The surface covered by the binder was a patch of strands and adjoining loops, with histidines beside small hydrophobic side chains and a stretch of backbone open to hydrogen bonding. It belonged to an acetyl-CoA acetyltransferase from Paenibacillus, or possibly one domain of it. The binder was a 114-residue nanobody, numbered sequentially along its chain. All structures and changes in binding described here were predicted, not measured.

Target sequence: MSSKANTAPQETKPIHHEVKPSHHPMKPIYQCDDNVHQTLRNVHDQLHRLCTSHMHRLVKVELMDGDVFEGHIVHCDKGILVICLNNEYGHRGFFPGPVGPNFNNYVLPLVLFNLLAISLL

Starting nanobody: DVQLQESGGGLVQAGGSLRLSCAASGSISSIYDMGWWRQAPGKEREFVARISSSGSPYLADSVKGRFTISIDSAENTLALQMNRLKPEDTAVYYCFAIADYEYWGQGTQVTVSS

The two are predicted to dock like this:
């Protein structure tokens, strides 16, 4: 406690209205089951390691809803996988997607929990 | 939109050092990662290094121990410190940023003479 350094308080703090620490217990409106939590953590860790070890590789990603995308893995952190979609530039002119002079590719962030499969191409 | 401008390239003797910089402007708060790729004449581009917005770096095996990547978020500038350069490091170095699109700079030439 650097009480001395902080000096000093001040003159009149009555009070923080030091709310009684003996407050009532908070109950969450949702509590994830322990088994579900552990399963999700394990899947998250597995997918994070897998994506990190294959950074920049071309992959096919299948989602739980049946959508399929192909692209390069460009980021994986905090439960988000980001892939760079291949080659929308050469077929679309200048409307959809990136329009920079650097031949930019579209980027798609995906929630790791929604992934069904990742295949190297 | 993100705009990237590289600088710091040049000619250096083997064993020497260079520091590349990449200034980012525009919608920079949405950037996930920044980094560097390189391309030597007649070769496919090669990944060099990346760093996440949280500061976690990742370098290609070919440059580990010799190159260091860093970002100065206050100045929105990515840096690549290249030490113990080899002739094999000769290439055009491109800065990239991952946001809503993959953005690329125009490239800066690095030439390492033997």
């Amino acid at each position: 406690m650097s009480s001395k350094a902080n000096t000093a308080p001040q003159e009149t703090k009555p009070i923080h209205h030091e709310v009684k620490p003996s407050h009532h217990p908070m109950k969450p409106i949702y509590q994830c089951d322990d088994n579900v939590h552990q399963t999700l953590r394990n899947v998250h860790d597995q997918l994070h390691r897998l994506c990190t070890s294959h950074m920049h590789r071309l992959v096919k990603v299948e989602l739980m809803d049946g959508d399929v995308f192909e692209g390069h893995i460009v980021h994986c952190d905090k439960g988000i996988l980001v892939i760079c979609l291949n080659n929308e530039y050469g077929h679309r002119g200048f409307f959809p997607g990136p329009v920079g002079p650097n031949f930019n590719n579209y980027v798609l962030p995906l929630v790791l929990f929604n992934l069904l499969a990742i295949s190297l191409l | 939109d993100v705009q990237l401008q590289e600088s710091g390239g040049g000619l250096v003797q083997a064993g020497g050092s260079l520091r590349l910089s990449c200034a980012a402007s525009g919608s920079i708060s949405s950037i996930y990662d920044m980094g560097w790729w390189r391309q030597a004449p007649g070769k496919e581009r090669e990944f060099v290094a990346r760093i996440s917005s949280s500061g976690s770096p990742y370098l290609a095996d070919s440059v580990k121990g010799r190159f260091t990547i860093s970002i100065d978020s206050a100045e929105n500038t990515l840096a690549l410190q290249m030490n113990r350069l080899k002739p094999e490091d000769t290439a055009v170095y491109y800065c990239f940023a991952i946001a809503d699109y993959e953005y690329w700079g125009q490239g800066t030439q690095v030439t390492v003479s033997s």

At the start, the binder's CDR1 met target H75 and V82, its CDR2 touched M55, and its framework rested on H56. CDR3 lay against target V74, C84 and the N105 to V107 stretch. Each round edited the current lead, the best design up to that point.

## Round 1: position 102

The edit E to L at position 102, in CDR3, was predicted to be advantageous. Leucine kept the glutamate's packing on target C84 and backbone hydrogen bond with N105, and also reached F94. The pose shifted, bringing binder W37 and W104 against target F95. These nonpolar neighbours probably suited leucine better than a charged group. This design became the current lead.

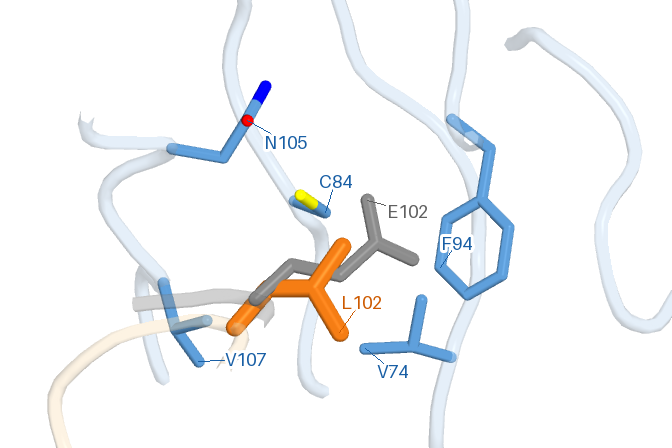
E to L at position 102, with the old side chain gray, the new one orange, and target V74, C84, F94, N105 and V107 blue. The close-ups each come from a single predicted structure, whose polar contacts are dashed; the text follows the consensus of the predictions, so the two can differ.

## Round 2: position 100

With D to Y at position 100, in CDR3, predicted binding was much weaker. The aspartate had bonded to target V107 backbone to backbone, and the variant had no reliable pose. Tyrosine offers the same backbone atoms, so its ring may have disturbed the loop's shape.

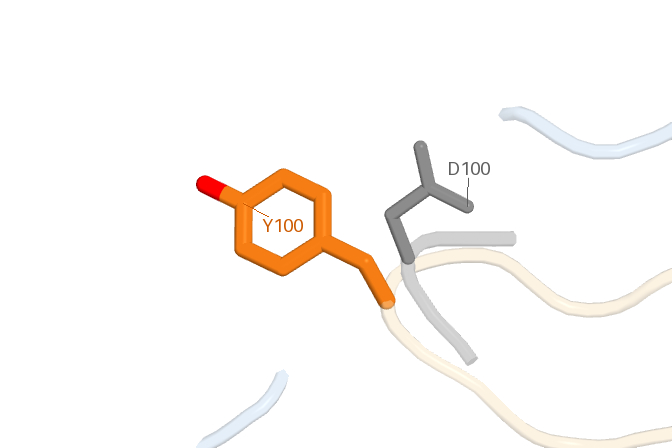
D to Y at position 100, with no target residue near enough to draw.

## Round 3: positions 50, 101 and 102

Together, R to F at position 50, Y to I at position 101 and L to M at position 102 ranked far worse. In the current lead, R50 in CDR2 touched target M55, Y101 in CDR3 lay along N104 to Y106, and L102 met C84 and F94. The variant could not be placed with confidence, and no single edit could be blamed.

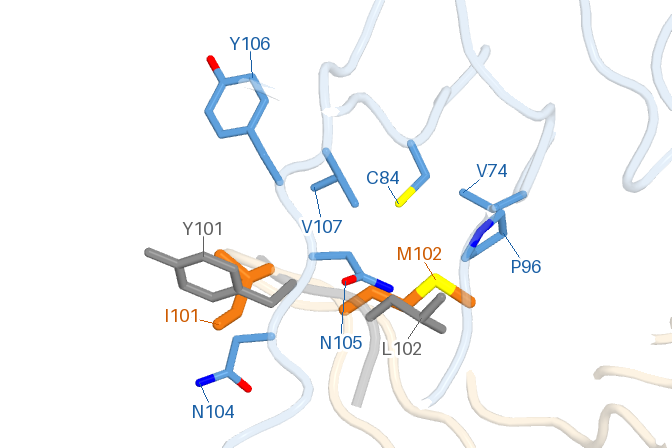
Y to I at position 101 and L to M at position 102, with target V74, C84, P96 and N104 to V107.

## Round 4: position 33

In CDR1, D to L at position 33 was expected to hurt badly. The aspartate had both touched and hydrogen-bonded to target H75. Leucine's side chain cannot form such a bond, which may explain why no dependable pose emerged.

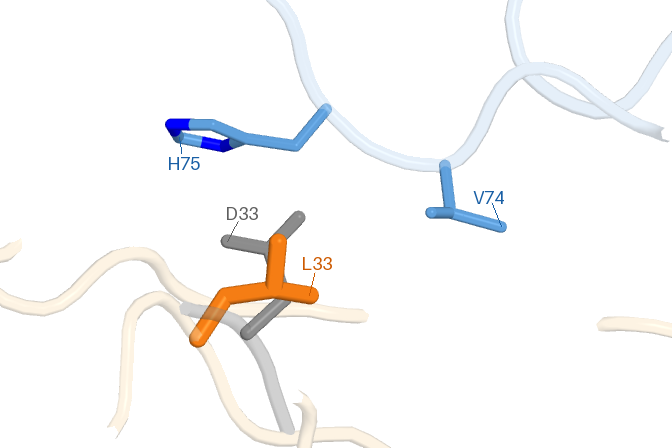
D to L at position 33, beside target V74 and H75.

## Round 5: position 101

The design with Y to E at position 101 was predicted to bind more weakly, and its pose was uncertain. Tyrosine had covered target N104, N105 and Y106, a surface that a flexible, charged side chain would probably cover less well.

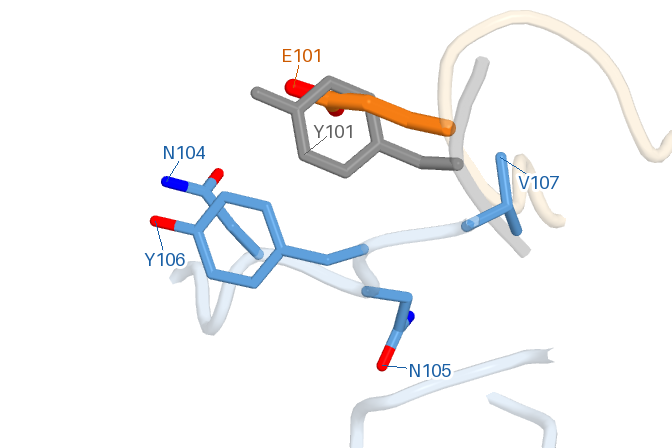
Y to E at position 101, alongside target N104 to V107.

## Round 6: positions 32, 100 and 101

Combining Y to F at position 32, D to E at position 100 and Y to G at position 101 was predicted to be severely damaging. Y32 in CDR1 had rested on target H75 and V82, while D100 and Y101 held the N104 to V107 stretch. No convincing pose remained, and the effects of the edits could not be separated.

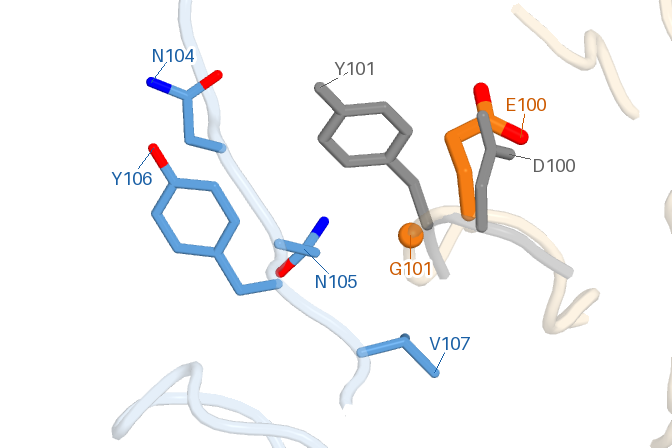
D to E at position 100 and Y to G at position 101, with target N104 to V107.

## Round 7: position 101

The edit Y to S at position 101 ranked worse. Serine touched target N105 and hydrogen-bonded to its backbone, but gave up the contacts with N104 and Y106. The backbone bonds from binder D100 to target V107 and binder L102 to target N105 also disappeared. The ring had apparently helped keep its neighbours aligned.

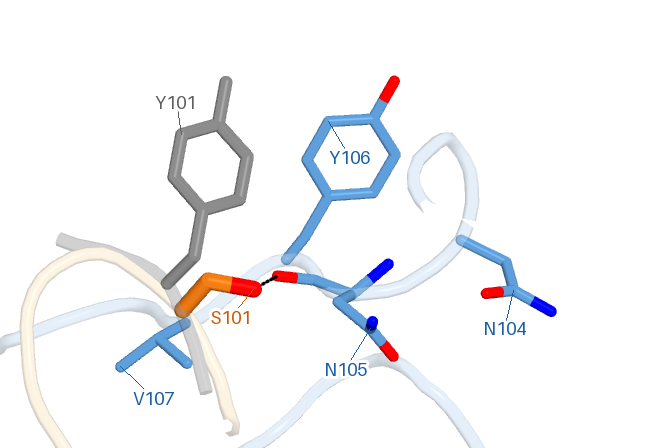
Y to S at position 101, next to target N104 to V107.

## Round 8: position 100

Predicted binding was weaker after D to H at position 100, though the drop was smaller than with tyrosine. The backbone bond to target V107 could not be assessed because the pose was unreliable. Both rings may have fitted this loop less well than the short, acidic aspartate.

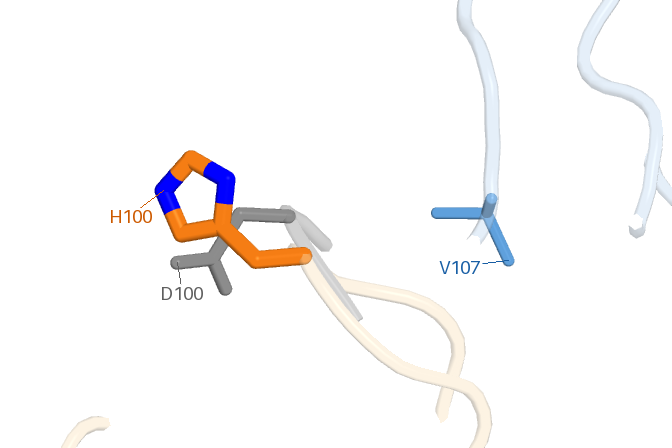
D to H at position 100, near target V107.

## Round 9: position 33

The variant carrying D to Y at position 33 was predicted to bind far more weakly and had no trustworthy pose. Tyrosine can form hydrogen bonds, but its hydroxyl lies far from the backbone. Aspartate's pairing with target H75 therefore probably depended on its short reach or its charge.

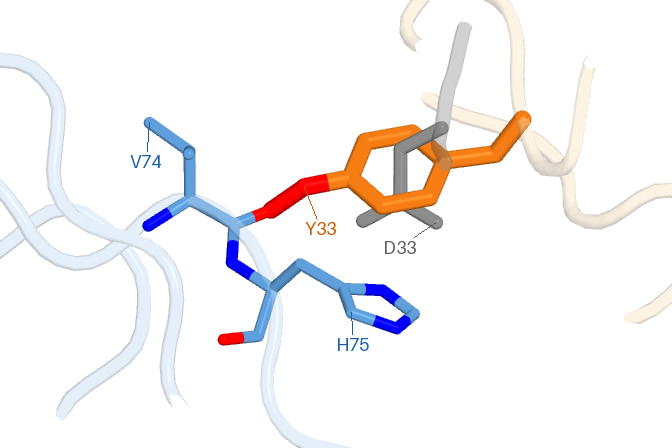
D to Y at position 33, with target V74 and H75.

## Round 10: position 102

The edit L to Q at position 102 was expected to hurt. Leucine had nestled against target C84 and F94, whereas the glutamine variant's placement was unclear. Like the original glutamate, glutamine has a polar tip that seemed less suited to these neighbours.

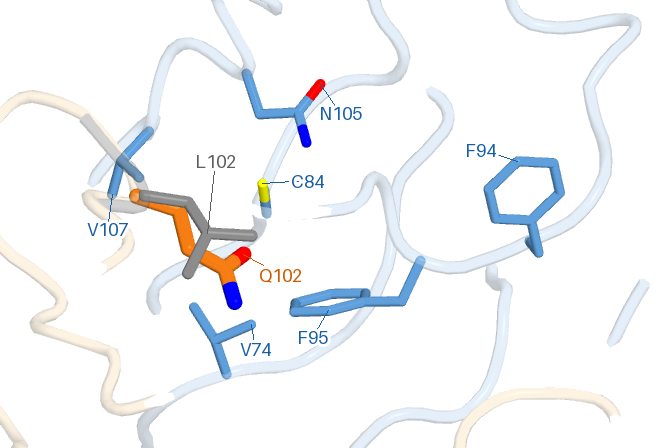
L to Q at position 102, among target V74, C84, F94, F95, N105 and V107.

## Round 11: position 98

In CDR3, I to V at position 98 was expected to help. Isoleucine had touched target V74 and V107, and valine kept only V74. Elsewhere, binder R45 gained a hydrogen bond to the backbone of target F95, binder S52 bonded to D77, and binder L102 reached P96, while binder W37 left F94. The smaller side chain may have let the surfaces settle together, and this design became the current lead.

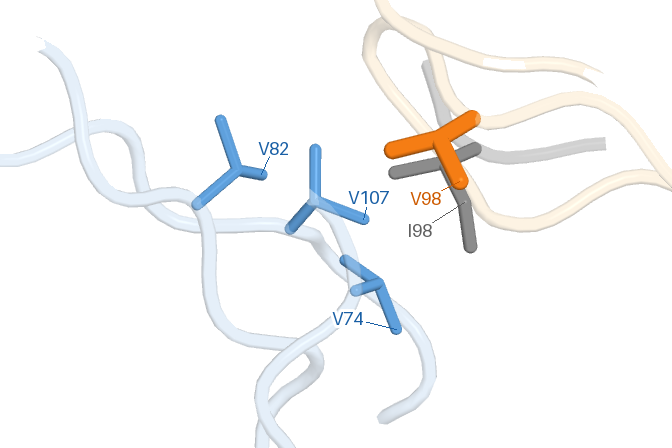
I to V at position 98, facing target V74, V82 and V107.

## Round 12: position 32

Predicted binding fell sharply with Y to R at position 32. Tyrosine had lain on target H75 and V82, with a backbone hydrogen bond to H75. The variant lacked a credible pose, perhaps because arginine's charged chain was a poor substitute for a ring on this partly nonpolar patch.

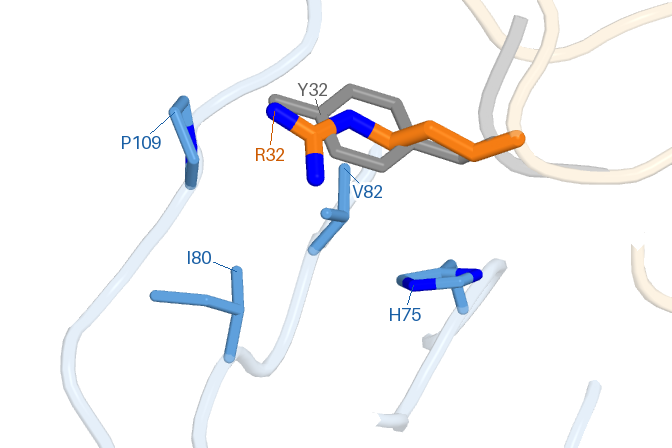
Y to R at position 32, with target H75, I80, V82 and P109.

## Round 13: position 98

The edit V to L at position 98 ranked far worse, and valine's contact with target V74 gave way to an uncertain pose. Leucine is the same size as the original isoleucine, so bulk alone was an unlikely cause. Valine and isoleucine both branch close to the backbone, a shape this site may have needed.

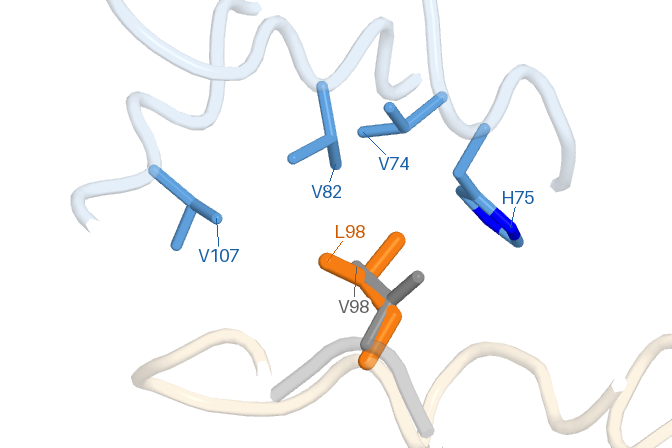
V to L at position 98, near target V74, H75, V82 and V107.

## Round 14: positions 52, 56 and 101

The design combining S to T at position 52 and S to R at position 56, both in CDR2, with Y to F at position 101 was predicted to bind more tightly. Binder T52 exchanged the serine's hydrogen bond to target D77 for packing on H75. At binder position 56, previously without a stable contact, arginine formed a salt bridge with target D77 and a hydrogen bond to H48.

Binder F101 stayed on target N105 and Y106 and added F103, while binder W104 reached P96. Charge pairing or wider packing could have contributed, but no edit was tested alone. All three passed into the current lead.

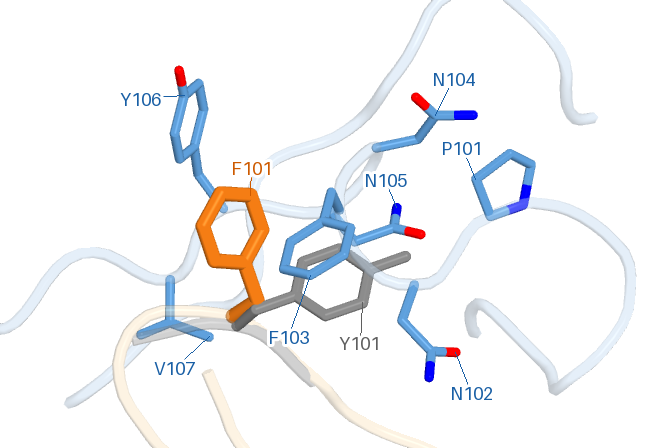
Y to F at position 101, along target P101 to V107.

## Round 15: position 33

Applied to the updated current lead, D to L at position 33 was again predicted to be severely damaging. Aspartate had still been bonded to target H75, and leucine again left the pose unresolved. The intervening edits had apparently not made this polar contact dispensable.

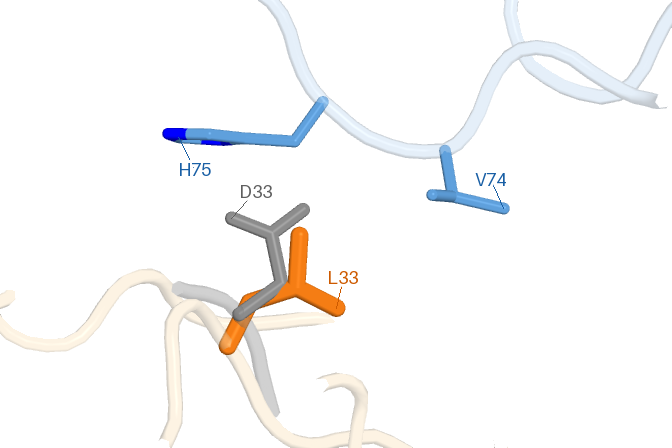
D to L at position 33, next to target V74 and H75.

## Round 16: position 99

The edit A to L at position 99, in CDR3, ranked better. Both side chains only grazed target V107, and the salt bridge between binder R56 and target D77 was lost. The contacts did not explain the predicted gain. This design became the current lead.

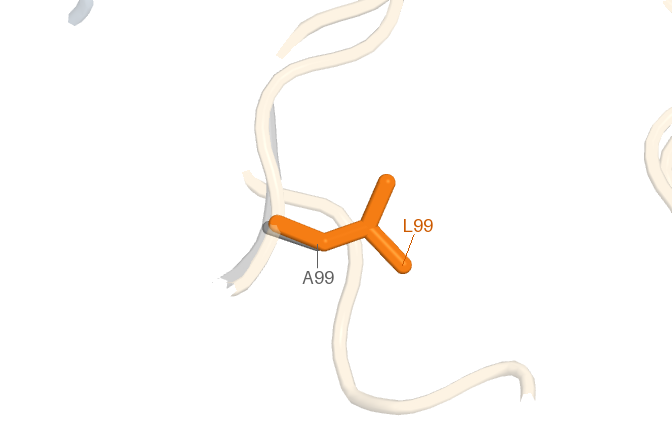
A to L at position 99, with no target residue within drawing range.

## The resulting design

The round 16 design was the best overall and ranked far better than the start, with a moderately confident predicted interface. It carried binder T52, R56, V98, L99, F101 and L102.

Final nanobody: DVQLQESGGGLVQAGGSLRLSCAASGSISSIYDMGWWRQAPGKEREFVARITSSGRPYLADSVKGRFTISIDSAENTLALQMNRLKPEDTAVYYCFAVLDFLYWGQGTQVTVSS

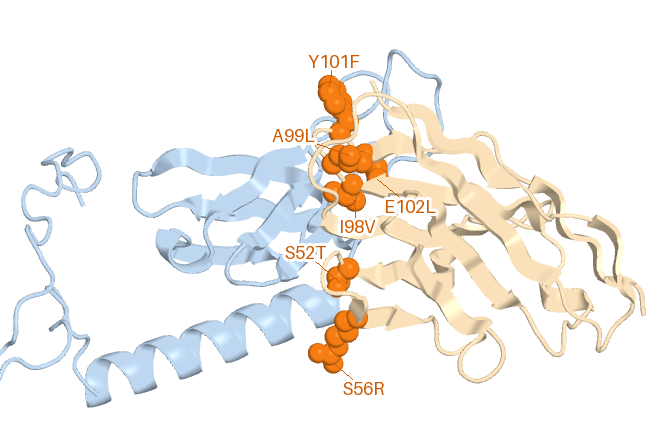
The whole complex, with the target pale blue, the binder pale orange, and side chains that differ from the start as orange spheres.

## What the predictions favored

CDR3 carried much of the modelled interface. The predictions favored valine at binder position 98 against target V74, aspartate at 100 opposite V107, an aromatic ring at 101 along N104 to Y106, and leucine at 102 against C84, F95 and P96. Positions 100 and 102 also supplied backbone hydrogen bonds. Leucine at 99 was favored for unclear reasons.

In CDR1, the predictions favored keeping Y32 on target H75 and V82, and D33 bonded to H75. In the final model, binder S54 in CDR2 bonded to target D77, while framework W37, R45, Y94 and W104 met the target's F95 to P98 loop. These residues were never varied, so their individual importance remained untested.

The single edits that the predictions disfavored were arginine at binder position 32, leucine or tyrosine at 33, leucine at 98, tyrosine or histidine at 100, glutamate or serine at 101, and glutamine at 102.